Researcher: The target is a DUF4177 domain-containing protein from Chloroflexota.

Its sequence is: MARQELELAKDLINEKQYDKARMLLMKVKEDPTAQKWLEKLDELSPVKVEKATTDERSDGDSSAWQYAALEVKRAYGIQYKVNGESKQDWKDQPIYYALNQLGRDGWEMISMESINEFSVYILKRPGAAAVKKIDVWDQ

The starting minibinder is: QSRAENRREAKRFIIETFKDHPQLLGIAKIFFARIAERNPDGGLTEEDAERVRAFVLKLLRAARQ

Co-folded model of the target and the binder:
Amino acid sequence: MARQELELAKDLINEKQYDKARMLLMKVKEDPTAQKWLEKLDELSPVKVEKATTDERSDGDSSAWQYAALEVKRAYGIQYKVNGESKQDWKDQPIYYALNQLGRDGWEMISMESINEFSVYILKRPGAAAVKKIDVWDQ
Amino acid sequence: QSRAENRREAKRFIIETFKDHPQLLGIAKIFFARIAERNPDGGLTEEDAERVRAFVLKLLRAARQ
């Protein structure tokens, strides 16, 4: 029933005519596929056209922040990880050494939390995040 | 409630809070993993579940500054 409208809407989306695609999908809004595509268009249209393209080659999102974690574990010496990856070269160095190394890359410690022999330092720096999709949860 | 339910609810709280922010989600997952290591039977005590929730809120506050 909505098959022809969906095929036309797909062509319109591929041609980046999102307004026309939206109007067509609204005519068959009871179709589950049309509902999914309308939801996706609501996410794509105002964000992709207005926000993402204006400063794609610059740090136009200069108010954006990057975040990282520094883990410190005191077990048979001092062990460090940054974003889950071991920093073997930092073994047994004091925490200010690790923080100074990260500071050279622009990282500022903004908070920390400790539990027993381990601590997590929360780090922040300006800049658009390199989007590394973290799986929702792998187990 | 059971220790297994505590673990599931803590994970759900992390995911629901940071589903749209991959870097913060990653930090919360790191803290959760270290808490989970204290609970080798695959669940969380109520105390550790509260620690996870408190950390999530702390992370939100720190990110807004």

Modeller: Every structure and binding outcome here is predicted by computation rather than measured.

Researcher: In the first trial, how would Gln65Asn in the binder change the interaction with the target?

Modeller: It likely wouldn't change the predicted binding. This is the binder's last residue, on a loop, and it hydrogen-bonds to target Lys124 through its backbone. Asparagine keeps that bond, which probably explains why a shorter side chain matters so little. The starting sequence remains the working design.

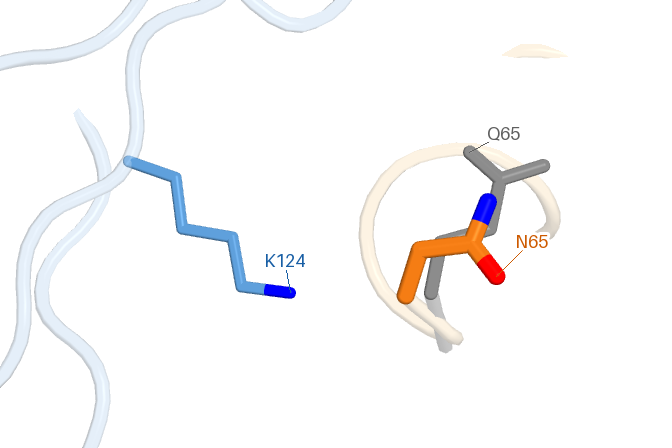
Gln65Asn beside target Lys124, with the old side chain in gray, the new one in orange and target residues in blue. Only one of the repeated predictions is pictured each time, with dashes for its possible hydrogen bonds; the text goes by what most predictions agree on, which may be fewer bonds.

Researcher: What is the net effect on binding of Gln23His, in the binder's second helix?

Modeller: A large predicted loss, so the swap is dropped. Glutamine rests against target Gln66 and Tyr67 and hydrogen-bonds to the backbone of that tyrosine. Histidine keeps all of this and also reaches target Ala129, so the contacts don't explain the loss.

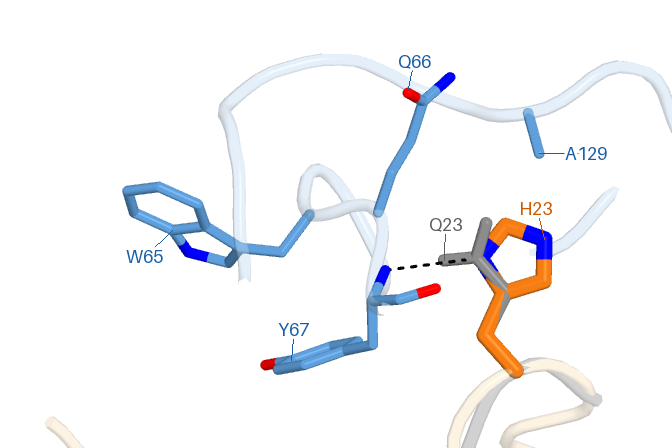
Gln23His with target Trp65, Gln66, Tyr67 and Ala129.

Researcher: Tighter or looser binding after Phe31Trp, in the same helix?

Modeller: Tighter, by prediction. Phenylalanine lies against only target Glu113, while tryptophan also reaches target Ser114, Ile115, Phe118 and Val120. Its larger double ring seems to cover a mostly hydrophobic patch on the target's strands that the single ring leaves unfilled. Phe31Trp joins the working design.

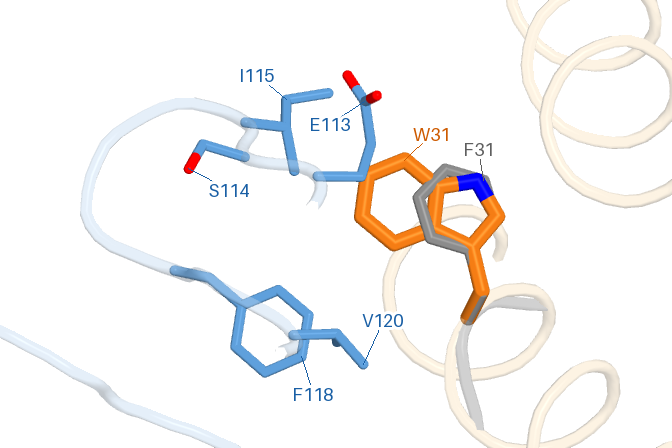
Phe31Trp with target Glu113, Ser114, Ile115, Phe118 and Val120.

Researcher: Is Arg34Asn, a turn further along, predicted to improve on the working design?

Modeller: No, it is roughly equal, and arginine stays. Arginine forms a salt bridge with target Glu71 but also sits near the like charge of target Lys81. Asparagine gives up both while still touching target Phe118. The lost attraction and the relieved repulsion may roughly cancel.

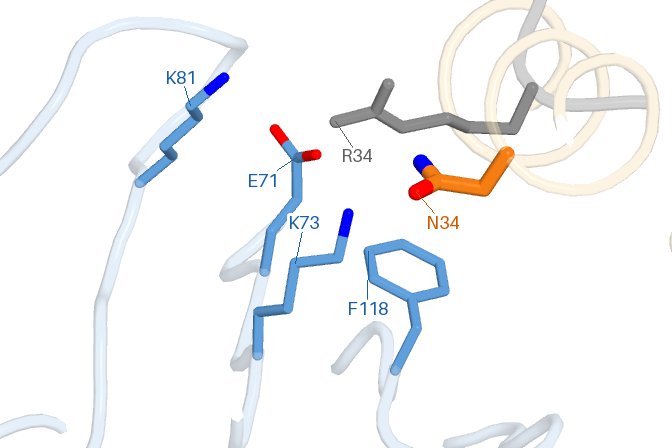
Arg34Asn with target Glu71, Lys73, Lys81 and Phe118.

Researcher: Does Trp31Arg impair binding to the target?

Modeller: Yes, predicted binding is severely impaired. Arginine makes a salt bridge with target Glu113 and still touches Ile115, but loses the ring's contacts with target Ser114, Phe118 and Val120. Elsewhere, binder Ile15 gains packing against target Val136, and binder Lys58 against target Glu113. A charge pair is apparently a poor substitute for broad nonpolar coverage here, so tryptophan stays.

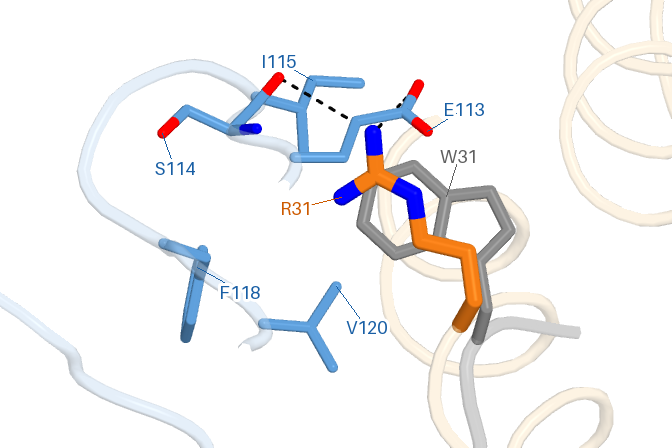
Trp31Arg with target Glu113, Ser114, Ile115, Phe118 and Val120.

Researcher: Does the binder lose affinity with Lys58Tyr, in its third helix?

Modeller: Yes, a great deal of predicted affinity is lost. Lysine forms a salt bridge with target Glu113 and a hydrogen bond to the backbone of target Met112. With tyrosine, the prediction gives no reliable placement, so there are no new contacts to interpret. A flexible, positively charged side chain plausibly suits this polar spot better than a neutral ring. Lysine is kept.

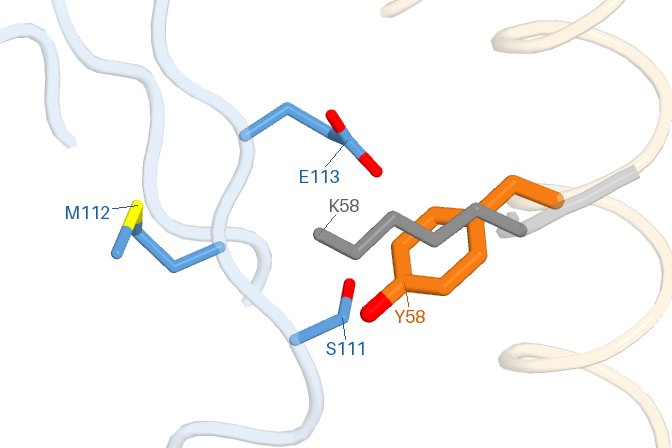
Lys58Tyr with target Ser111, Met112 and Glu113.

Researcher: How would Ala62Leu, further along that helix, change the interaction?

Modeller: It is predicted to strengthen it. Alanine reaches only target Ile110, whereas leucine also meets target Ser111 and Ile122, probably burying more of the hydrophobic strand surface. Binder Lys58 gains a hydrogen bond to target Ser111, while binder Ala63 loses its packing and backbone hydrogen bond with target Tyr67. Ala62Leu is carried forward alongside Phe31Trp.

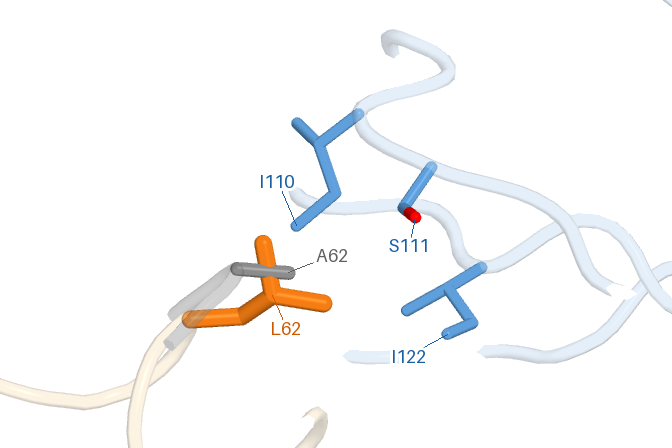
Ala62Leu with target Ile110, Ser111 and Ile122.

Researcher: What is the net effect of Lys11His, in the binder's first helix?

Modeller: Essentially none on predicted binding, and lysine stays. Lysine lies against target Trp137 and hydrogen-bonds to the backbone of target Gln139, while histidine only grazes target Asp42. The binder shifts, and its Ile14, Ile15 and Lys29 also lose contact with target Trp137. That suggests these contacts contribute little at this stage, or that the new pose makes up for them.

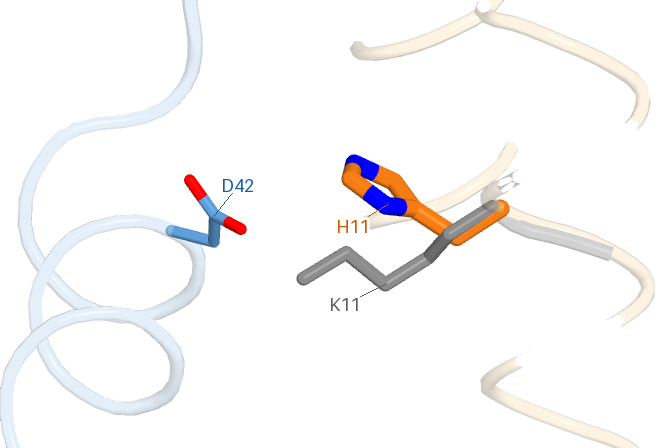
Lys11His with target Asp42.

Researcher: Tighter or looser after Leu57Trp, in the third helix?

Modeller: Neither, really, in the prediction. Leucine touches Glu5 and Leu8 near the start of the target chain, and tryptophan adds the target's Leu24. Extra contact in this region seems to be worth little, and the working design keeps leucine.

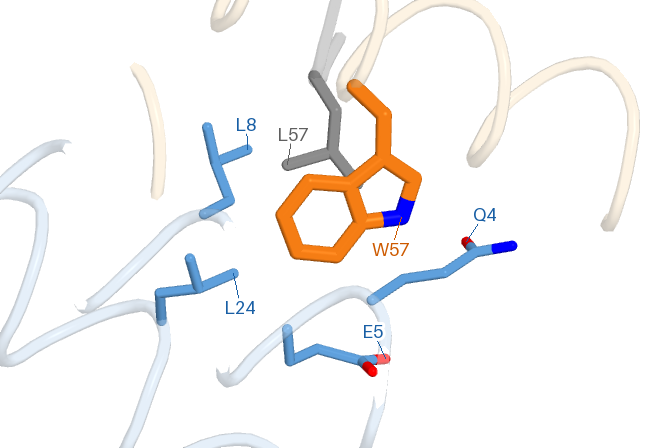
Leu57Trp with target Gln4, Glu5, Leu8 and Leu24.

Researcher: Is Gly26Leu, in the second helix, predicted to be an improvement?

Modeller: Yes, an improvement. Glycine only brushes target Ile134, while leucine settles against target Pro46, Val47, Lys48 and Asn83, all in loops. The pose changes: binder Arg7 and Lys11 gain salt bridges to target Glu43, and binder Lys29 meets target Pro46. In exchange, binder Leu60 leaves target Leu8, and binder Arg64 loses its salt bridges to target Asp11 and Glu15. Leucine probably fills space that glycine cannot, and it may also steady the helix. Gly26Leu enters the working design.

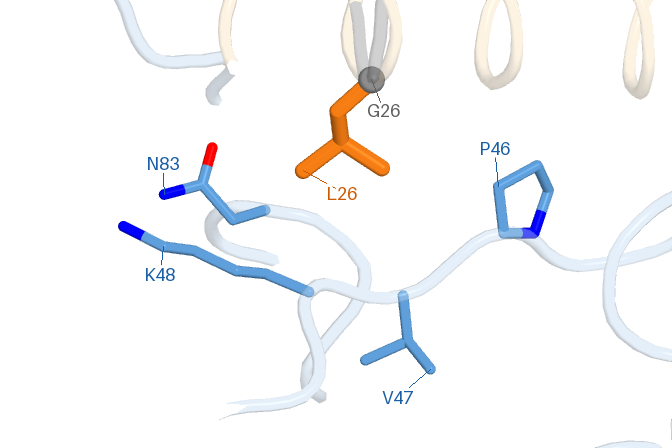
Gly26Leu with target Pro46, Val47, Lys48 and Asn83.

Researcher: Does Trp31Gln impair binding?

Modeller: Yes, modelled binding falls sharply, so tryptophan is retained. Where the ring covers the target patch around Ile115 and Phe118, glutamine scarcely reaches target Glu113 and Val120. The binder moves, losing the bridges from its Arg7 and Lys11 to target Glu43 and the contact of its Leu26 with target Pro46, while picking up target Glu5, Leu8 and Leu24. Together with phenylalanine and arginine, this points to a need for a large aromatic surface here.

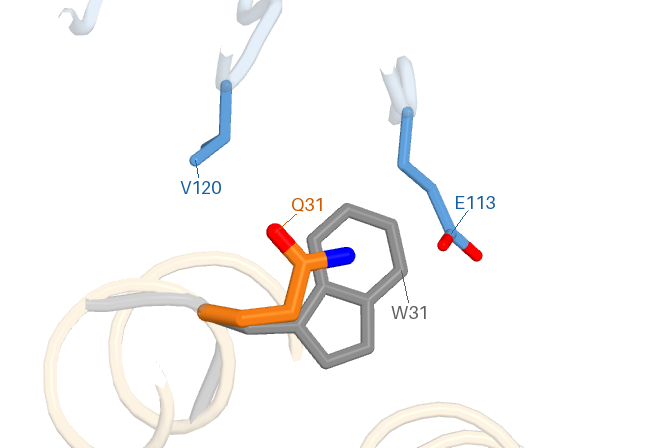
Trp31Gln with target Glu113 and Val120.

Researcher: Does Phe32Trp, at the neighbouring position, cost affinity?

Modeller: Yes, predicted affinity is lost, and phenylalanine stays. Both rings lie against target Trp137, but with tryptophan the binder repositions. Its Lys29 gains target Val136, while the salt bridges to target Glu43 and the contact between binder Leu26 and target Pro46 disappear. The extra bulk finds no new partner of its own and may disturb the fit elsewhere.

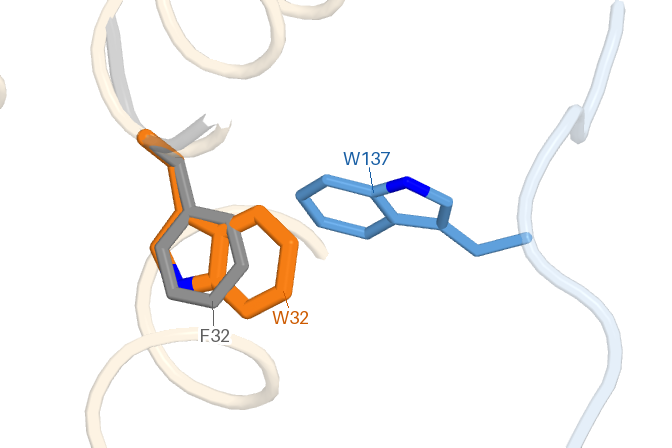
Phe32Trp with target Trp137.

Researcher: How would Ile14Met, in the first helix, change the interaction?

Modeller: It is expected to leave binding about the same. Isoleucine rests on target Trp137, and methionine makes no consistent contact with the target. This contact looks dispensable, as the Lys11His trial also suggests. The swap is not carried forward.

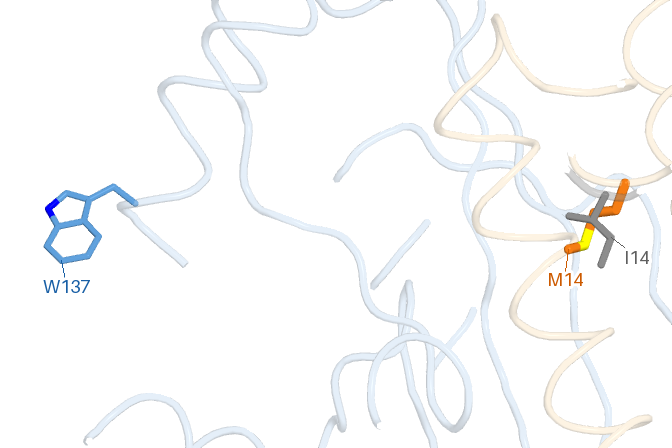
Ile14Met with target Trp137.

Researcher: What is the net effect of Asp48Gln, in the third helix?

Modeller: No net effect is predicted, so aspartate remains. Neither side chain has a lasting contact with the target, which may be why removing the charge matters little. Elsewhere, binder Arg38 trades target Ile115 for Asn116, and binder Glu37 touches target Phe118 while approaching the like charge of target Glu117.

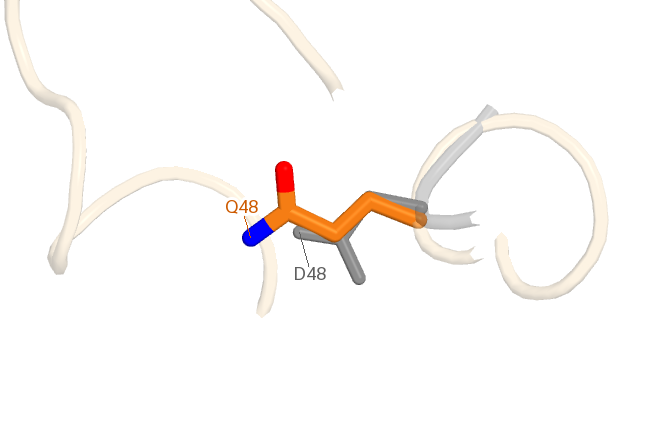
Asp48Gln, with no target residue close enough to be drawn.

Researcher: Tighter or looser if Gln23His is tried on the present working design?

Modeller: Looser, by prediction, though the loss is plain this time rather than large. Histidine keeps the packing and the backbone hydrogen bond at target Tyr67, but exchanges target Gln66 and Ala129 for Ala130. That exchange can't explain both trials, since the earlier histidine touches Gln66 and Ala129 and still fares badly. Glutamine's flexible amide may simply fit better than a ring, and it stays.

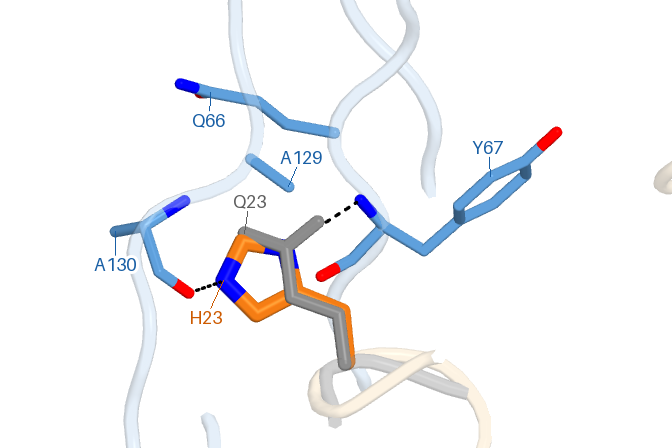
Gln23His with target Gln66, Tyr67, Ala129 and Ala130.

Researcher: Is Arg38Val, late in the second helix, predicted to be an improvement?

Modeller: No, a step backward, so arginine is kept. Both residues touch target Ile115, but with valine the binder shifts, losing the salt bridges to target Glu43 and the contact of its Leu26 with target Pro46. The local contact doesn't account for this. Valine is short, branches close to the backbone and is less suited to helices, which might alter how this helix sits.

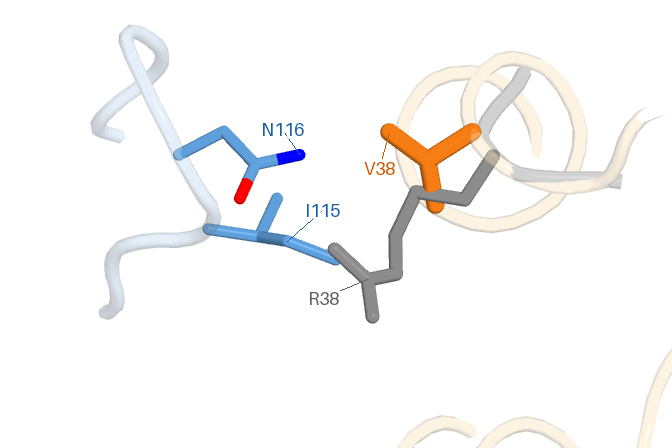
Arg38Val with target Ile115 and Asn116.

Researcher: Does Lys11Arg, in the first helix, impair binding?

Modeller: No, predicted binding is left intact. Lysine now touches target Glu43 and Trp137 and forms a salt bridge with the glutamate. Arginine keeps only the Trp137 contact, so that particular bridge appears not to be essential. With nothing gained, lysine stays.

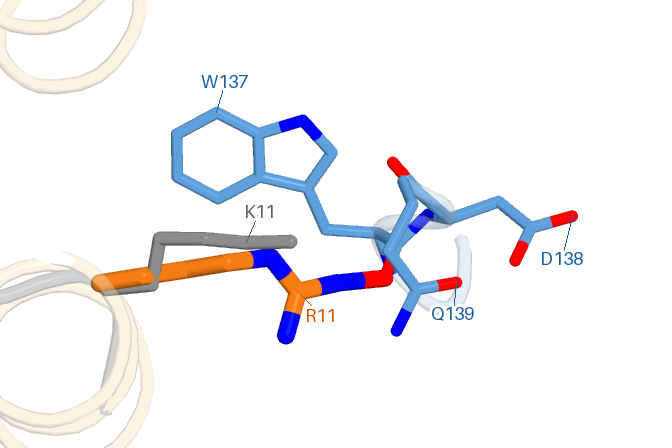
Lys11Arg with target Trp137, Asp138 and Gln139.

Researcher: Which design comes out best overall?

Modeller: The one carrying Gly26Leu + Phe31Trp + Ala62Leu. It is predicted to bind far better than the start, and its interface is modelled with confidence.

Its sequence is: QSRAENRREAKRFIIETFKDHPQLLLIAKIWFARIAERNPDGGLTEEDAERVRAFVLKLLRLARQ

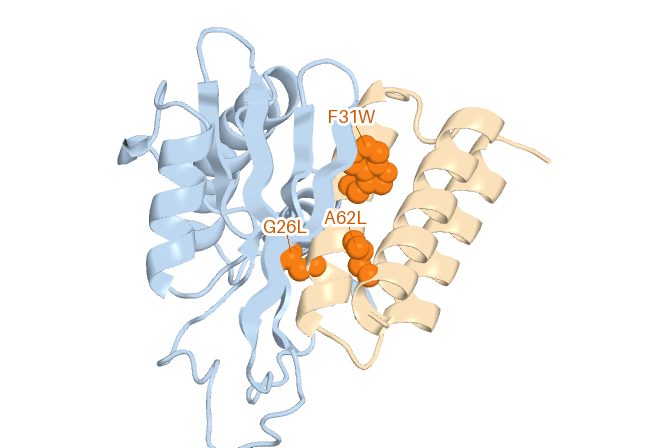
The whole final complex, with the target in pale blue, the binder in pale orange and the side chains from Gly26Leu + Phe31Trp + Ala62Leu as orange spheres.

Researcher: What does this target want from a binder?

Modeller: The predictions favor fuller nonpolar packing from the binder's second and third helices. That means tryptophan at 31 over target Ile115, Phe118 and Val120, leucine at 62 against target Ile110 and Ile122, and leucine at 26 against the target loop around Pro46. They also favor keeping binder Lys58, whose charge pairs with target Glu113, and binder Gln23, which hydrogen-bonds to the backbone of target Tyr67. Binder positions 11, 14, 34, 48, 57 and 65 tolerate the swaps tried, without benefit.

The predictions argue against arginine or glutamine at binder position 31, tyrosine at 58, histidine at 23, tryptophan at 32 and valine at 38. They favor added bulk where it reaches unfilled hydrophobic surface on the target's strands or the Pro46 loop, provided the rest of the binder still fits.